Engineer: What surface does this nanobody cover on its target, a bacterial DUF2914 domain-containing protein?

Target: MRVEEIGEAVEVIALFHSGRLSPLKFRWRENVYRVMRIQGGWTTDEGLTRYHHFAVVAEGPDVYELSYNERGHDWRIEKVSLVG

Starting binder: EVQLVESGGGLVQAGGSLRLSCAASGFISSSDIFYWYRQAPGKEREWVAAILSPDNTMYADSVKGRFTISRDNSKNTVYLQMNSLKPEDTAVYYCNVVRFGGGGMFTFYWGQGTQVTVSS

Structure prediction before any mutation:
């Protein structure tokens, strides 16, 4: 198990439904990942800016942390937890 | 903080079965993911299985159909049922938990390992 700090902009297709934000797909380094499960979510604040974080799982056992900037409406991939 | 203690390892003949246990102490969140890894002598530690929730499990190709990961929340224990064991399954097996959120995003805890030896 290892965690890699990434901090890169990513493209995300997300659903906003009933006051709830859910990432559905993201593109990172020329690969497309379909979100099969949102394992957990949390928020952080930096000054007046709120970030929504999602621990997501695609097809394998690796976990990706995505963050959504509520002010700028942009997405980043912050970390990955790699099993292999 | 979480402490993990593996047990249930031992010596078994090829074709046999073993059930490993990973007892977790401390607070366990529903969002925690439990993994089994193994490490054979002179090799890198490799992933074996994951349990994301009672109904969501994943396996390495080398163990699919033979191994089953499960969780008993009343005992804070994760299991690895290993059937149809092969000599290639000989390794130290490790339990691992990954936790998300809060101030300590992506926190890991490891057990000490339990030896499994499969004789031909």
């Amino acid at each position: 198990m290892r965690v890699e700090e990434i901090g890169e902009a990513v493209e995300v297709i997300a659903l906003f439904h009933s006051g709830r934000l859910s990432p559905l797909k993201f593109r990172w380094r020329e690969n497309v990942y379909r979100v099969m499960r949102i394992q957990g979510g949390w928020t952080t604040d930096e000054g007046l800016t709120r970030y929504h974080h999602f621990a997501v799982v695609a097809e394998g056992p690796d976990v990706y942390e995505l963050s959504y900037n509520e002010r700028g409406h942009d997405w980043r991939i912050e970390k990955v937890s790699l099993v292999g | 903080e979480v402490q993990l203690v593996e047990s249930g390892g031992g010596l078994v003949q090829a074709g046999g079965s073993l059930r490993l246990s990973c007892a977790a102490s401390g607070f366990i969140s529903s969002s925690d993911i439990f993994y089994w890894y193994r490490q054979a002598p002179g090799k890198e530690r490799e992933w074996v299985a994951a349990i994301l929730s009672p109904d969501n499990t994943m396996y390495a190709d080398s163990v699919k159909g033979r191994f089953t990961i499960s969780r008993d929340n009343s005992k804070n224990t994760v299991y690895l049922q290993m059937n149809s064991l092969k000599p290639e399954d000989t390794a130290v097996y490790y339990c691992n938990v990954v936790r998300f959120g809060g101030g300590g995003m992506f926190t890991f805890y490891w057990g000490q390992g339990t030896q499994v030896t499969v004789s031909s």

Analyst: Mostly strands, where the target's hydrophobic Val3, Trp42, Ala55 and Val63 lie among polar Arg37, Gln39, Glu65 and Lys79, plus loop residues including Met1 and Val83. All structures and outcomes here are computed, not measured. Numbering is sequential along each chain.

Engineer: Binder Phe108, in CDR3, touches target Met1 and Val3. How does F108N affect recognition?

Analyst: Predicted recognition looks essentially the same, so the starting binder remains the working design. Asn108 loses target Val3, perhaps offset by a new hydrogen bond from binder Tyr37 to target Met1's backbone.

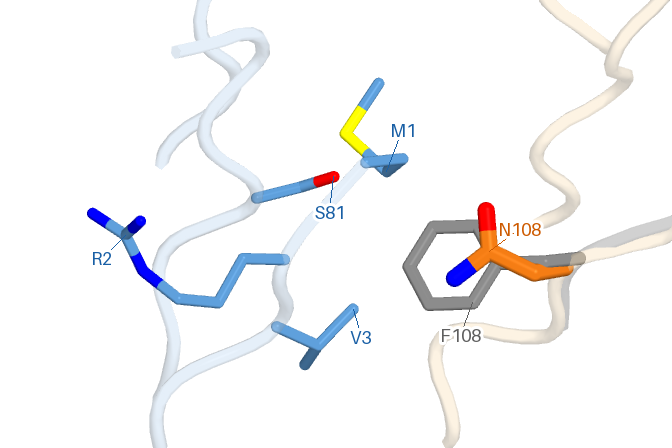
F108N, old side chain gray and new orange, with target Met1 and Val3 in blue. Dashes in these pictures mark polar contacts in a single prediction; the text goes by what most predictions agree on, which may be fewer bonds.

Engineer: In CDR3, Gly101 grazes target Trp42 and Met105 rests against it. Is G101N/M105E deleterious?

Analyst: Yes, it is predicted to be. Neither new residue holds a steady contact, the binder shifts, and its Tyr35 loses target Met1 and Val83. Either swap could be responsible.

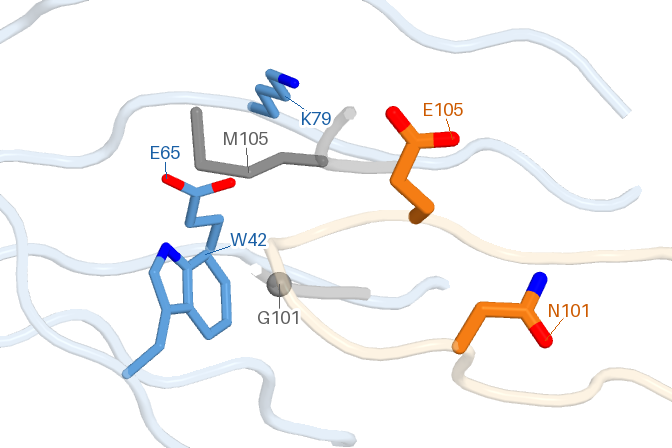
G101N/M105E with target Trp42, Glu65 and Lys79.

Engineer: CDR3's Val98 touches target Met1. Does the V98L variant bind more tightly?

Analyst: Yes, predicted binding is tighter, and V98L joins the working design. Leu98 reaches target Val63, while binder Tyr37 hydrogen-bonds to target Met1's backbone. The longer side chain probably fills hydrophobic space better.

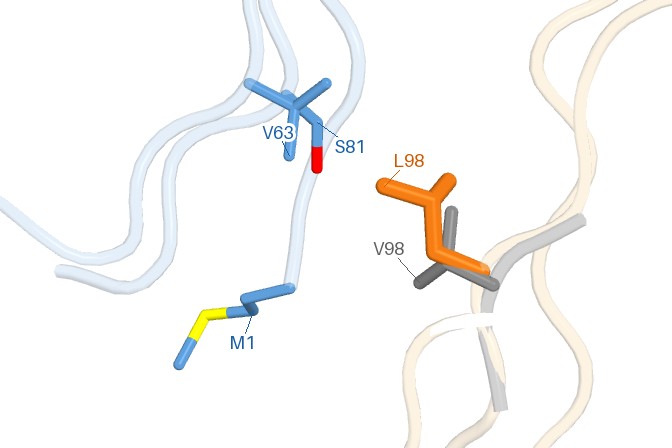
V98L with target Met1, Val63 and Ser81.

Engineer: CDR3's Phe106 contacts target Val3, Val63, Glu65, Lys79 and Ser81. Assess whether F106V damages binding.

Analyst: It doesn't; modelled binding is stable, though Phe106 stays. Val106 has no lasting contact, but the loop may compensate: its Gly101 and Gly103 backbones bond to target Trp42 and Lys79, respectively.

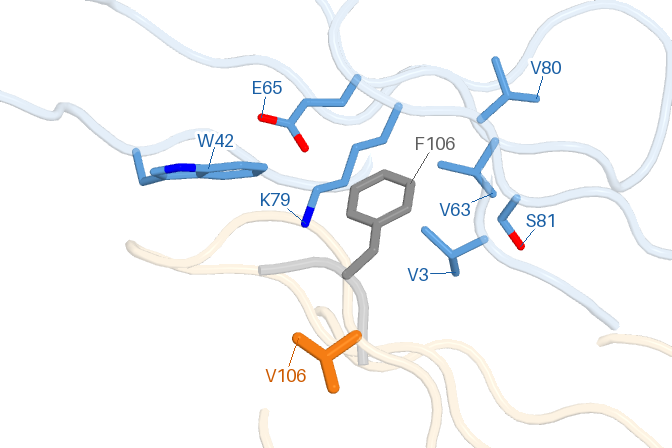
F106V with target Val3, Trp42, Val63 and Lys79.

Engineer: CDR3's Phe100 lies against target Gln39, Trp42 and Ala55. What does F100Y do to recognition?

Analyst: Predicted recognition suffers greatly. Tyr100 trades target Trp42 for Val63. That hardly explains so large a loss, though burying the hydroxyl may be costly.

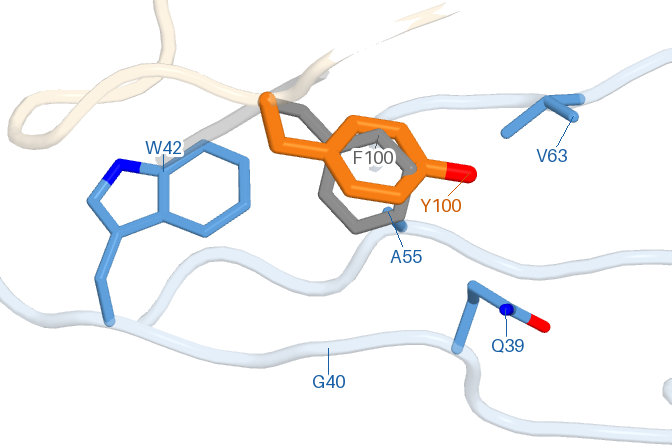
F100Y with target Gln39, Trp42, Ala55 and Val63.

Engineer: CDR1's Ser30 only brushes target Gln39. Is S30Y deleterious?

Analyst: No, it is predicted to be neutral and isn't kept. Tyr30 makes the same glancing contact, suggesting a peripheral position.

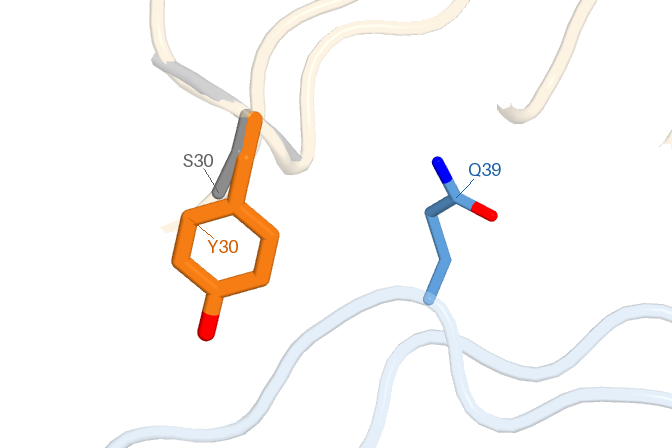
S30Y with target Gln39.

Engineer: Binder Met105 now just grazes target Lys79. Does M105S bind more tightly than the working design?

Analyst: Yes, it is predicted to, and the swap is kept. Ser105 hydrogen-bonds to target Glu65 and Lys79, and binder Phe106 gains target Trp42. A small hydroxyl group seems to suit that charged pair.

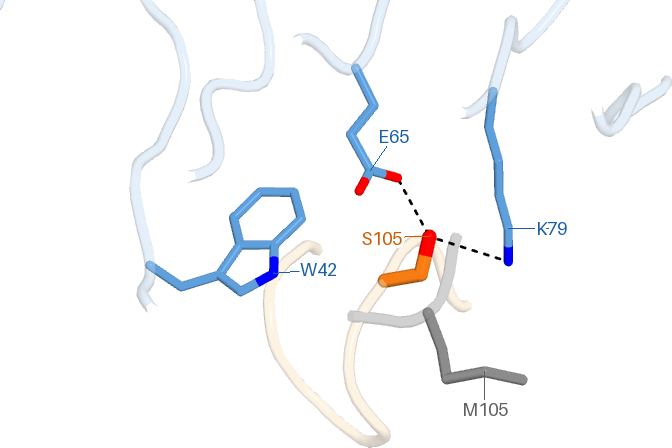
M105S with target Trp42, Glu65 and Lys79.

Engineer: Binder Ser105 makes those bonds, while CDR2's Leu52 touches target Arg37, Gln39 and Val57. Does L52R/S105K damage binding?

Analyst: It does; predicted binding suffers badly. Arg52 bonds to target Gly60's backbone but leaves Arg37, and binder Lys105 loses serine's hydrogen bonds. Repulsion from target Arg37 or Lys79 may contribute.

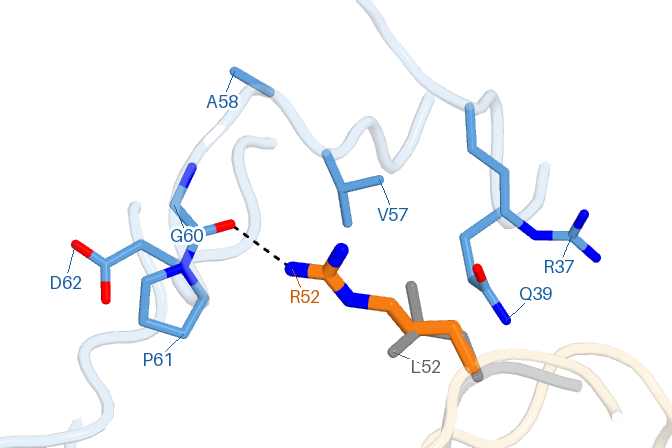
L52R with target Arg37, Gln39, Val57 and Gly60.

Engineer: CDR1's Tyr35 sits against target Met1 and Val83, and binder Gly101 skims target Trp42. How does Y35D/G101R affect recognition?

Analyst: Computed recognition falls sharply. The binder cannot be placed reliably, so its new contacts are unknown. Putting a charge beside hydrophobic residues is a plausible cost, but neither swap is isolated.

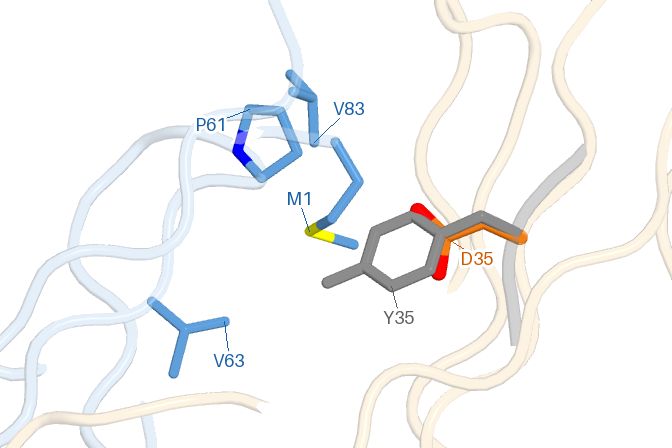
Y35D, laid onto the earlier design's pose, with target Met1 and Val83.

Engineer: Binder Ser30 brushes target Gln39, and binder Leu98 now touches target Met1 and Val63. Is S30R/L98Y deleterious?

Analyst: Yes, severely, in the prediction. Arg30 stays marginal, while Tyr98 leaves target Met1 and hydrogen-bonds to Ser81. Binder Tyr37 loses its bond to target Met1. The ring may be too bulky, although arginine could contribute.

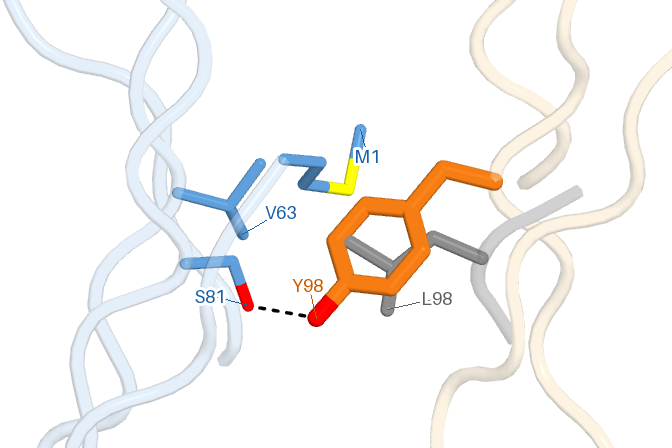
L98Y with target Met1, Val63 and Ser81.

Engineer: Binder Phe106 spans target Val3, Trp42, Val63, Glu65, Lys79 and Ser81. Does F106Y bind more tightly?

Analyst: No; predicted binding is far weaker. Tyr106 hydrogen-bonds to target Glu65 but loses Trp42 and Val63. Since valine is tolerated in an earlier variant, the likely trouble is accommodating the hydroxyl, which disturbs neighbouring contacts.

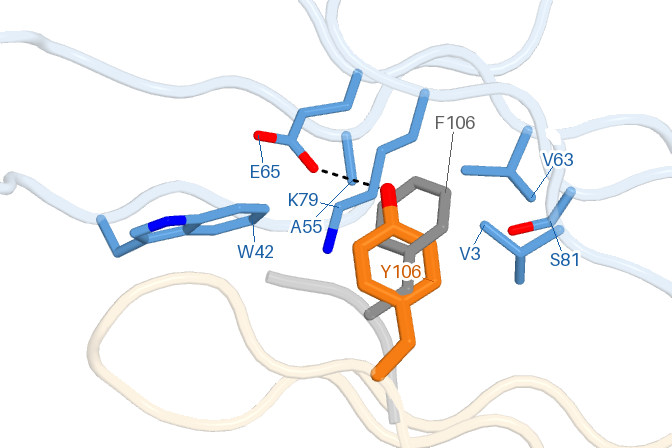
F106Y with target Trp42, Val63 and Glu65.

Engineer: CDR2's Pro54 has no consistent target contact. Assess whether P54D damages binding.

Analyst: It does; modelled binding suffers. Asp54 forms a salt bridge with target Arg37, and binder Ser53 bonds to target Gln39, but binder Ser31 and Leu52 lose their backbone bonds to that glutamine. Removing proline's rigidity may rearrange the loop unfavorably.

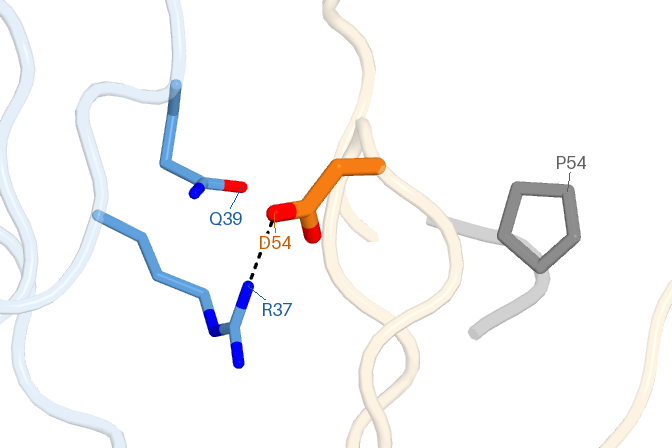
P54D, the old binder laid onto the new pose, with target Arg37 and Gln39.

Engineer: Binder Leu98 and Phe108 share target Met1 and touch Val63 and Val3, respectively. What is the effect of L98H/F108Q on recognition?

Analyst: Predicted recognition suffers heavily. His98 bonds to target Ser81 and Gln108 to target Met1's backbone, but both valine contacts disappear. Hydrogen bonds apparently don't replace the hydrophobic packing.

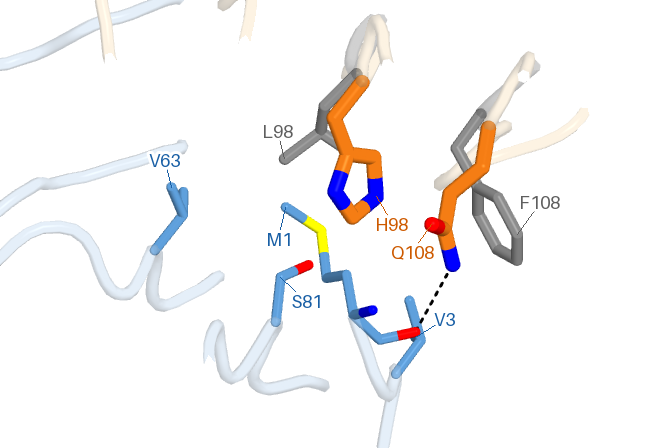
L98H/F108Q with target Met1, Val3, Val63 and Ser81.

Engineer: Binder Ser31 and Leu52 make backbone bonds to target Gln39, and the leucine also meets target Arg37 and Val57. Is S31V/L52I deleterious?

Analyst: Yes, the predicted loss is large. Val31 keeps its bond, but Ile52 retains only target Val57. Branching next to the backbone may fit poorly, though the two swaps can't be separated.

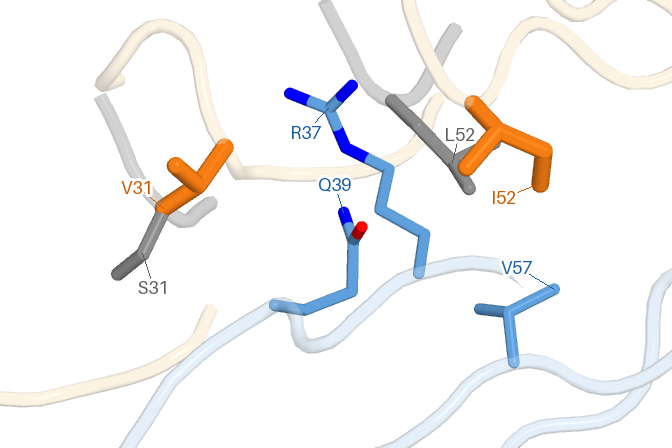
S31V/L52I with target Arg37, Gln39 and Val57.

Engineer: Binder Ser31 bonds to target Gln39, and binder Phe100 contacts target Gln39, Trp42, Ala55 and Val63. Does S31Y/F100I bind more tightly?

Analyst: Yes, computed binding is tighter, and both swaps enter the working design. Tyr31 keeps the backbone bond, and Ile100 retains target Gln39 and Ala55. Binder Phe106 gains target Ala55 and Tyr64 while losing Trp42. The smaller isoleucine may let CDR3 settle differently, but the credit belongs to the pair.

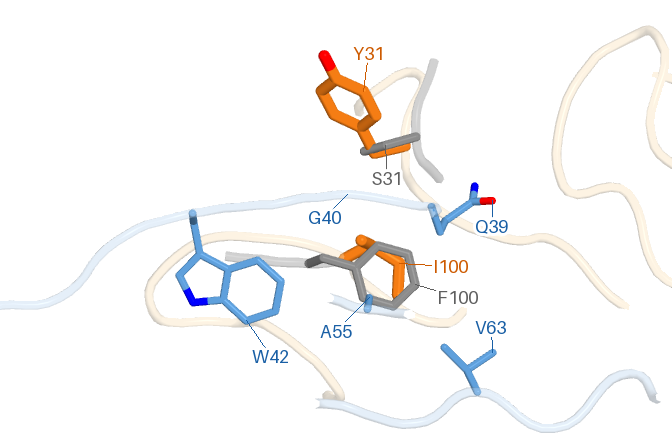
S31Y/F100I with target Gln39, Trp42 and Ala55.

Engineer: Binder Phe106 now covers a patch including target Ala55, Val63, Tyr64 and Val80. Does F106Y damage binding in this setting?

Analyst: It does; predicted binding drops steeply. Tyr106 again bonds to target Glu65 but loses the residues you name. Satisfying the hydroxyl probably draws the ring off that patch.

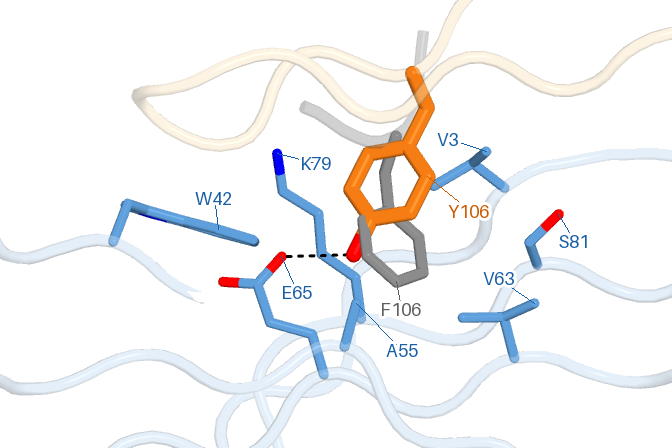
F106Y with target Ala55, Val63 and Glu65.

Engineer: Binder Leu52 touches target Arg37 and Val57, with a backbone bond to Gln39. How does L52V affect recognition?

Analyst: Predicted recognition suffers. Val52 keeps the packing, but its backbone bond moves to target Arg37. As with isoleucine, branching near the backbone may disfavor the bond to target Gln39.

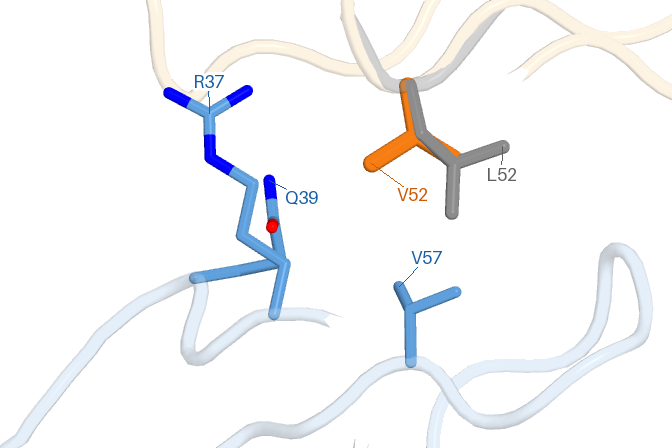
L52V, the old binder laid onto the new pose, with target Arg37, Gln39 and Val57.

Engineer: Which design is best overall?

Analyst: S31Y/V98L/F100I/M105S, predicted to be far better than the start, with a confidently modelled interface.

Final binder: EVQLVESGGGLVQAGGSLRLSCAASGFISSYDIFYWYRQAPGKEREWVAAILSPDNTMYADSVKGRFTISRDNSKNTVYLQMNSLKPEDTAVYYCNVLRIGGGGSFTFYWGQGTQVTVSS

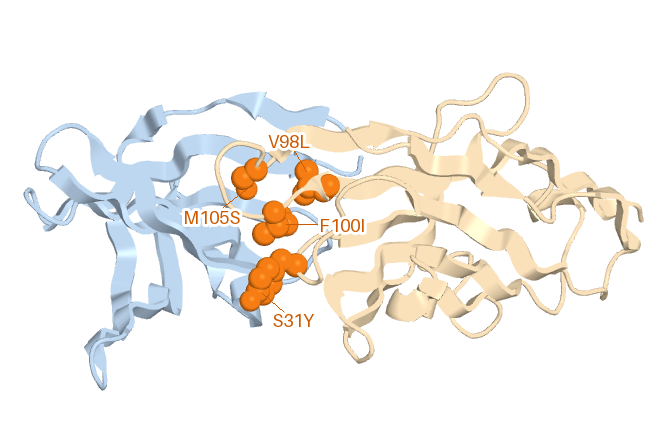
The final complex, target pale blue and binder pale orange, with side chains that differ from the start as orange spheres.

Engineer: What does this target want from a binder?

Analyst: The predictions favor hydrophobic CDR3 side chains over the strands: Leu98 on target Val63, Ile100 on target Ala55, and Phe106 across the neighbouring patch. Binder Tyr35, Tyr37, Trp47, Phe108 and Trp110 cover the region around target Met1 and Val83, while the backbones of binder Tyr31 and Leu52 hold target Gln39. Small, uncharged serine is favored at binder position 105, although it finally rests on target Trp42 without its earlier hydrogen bonds.

On the binder, the predictions disfavor tyrosine at 100 or 106, replacing Leu52, and the variants with polar rings at 98. Every variant that introduces a charge fares worse, though most carry two swaps. A new hydrogen bond or salt bridge seems a poor trade when it displaces existing packing or backbone bonds.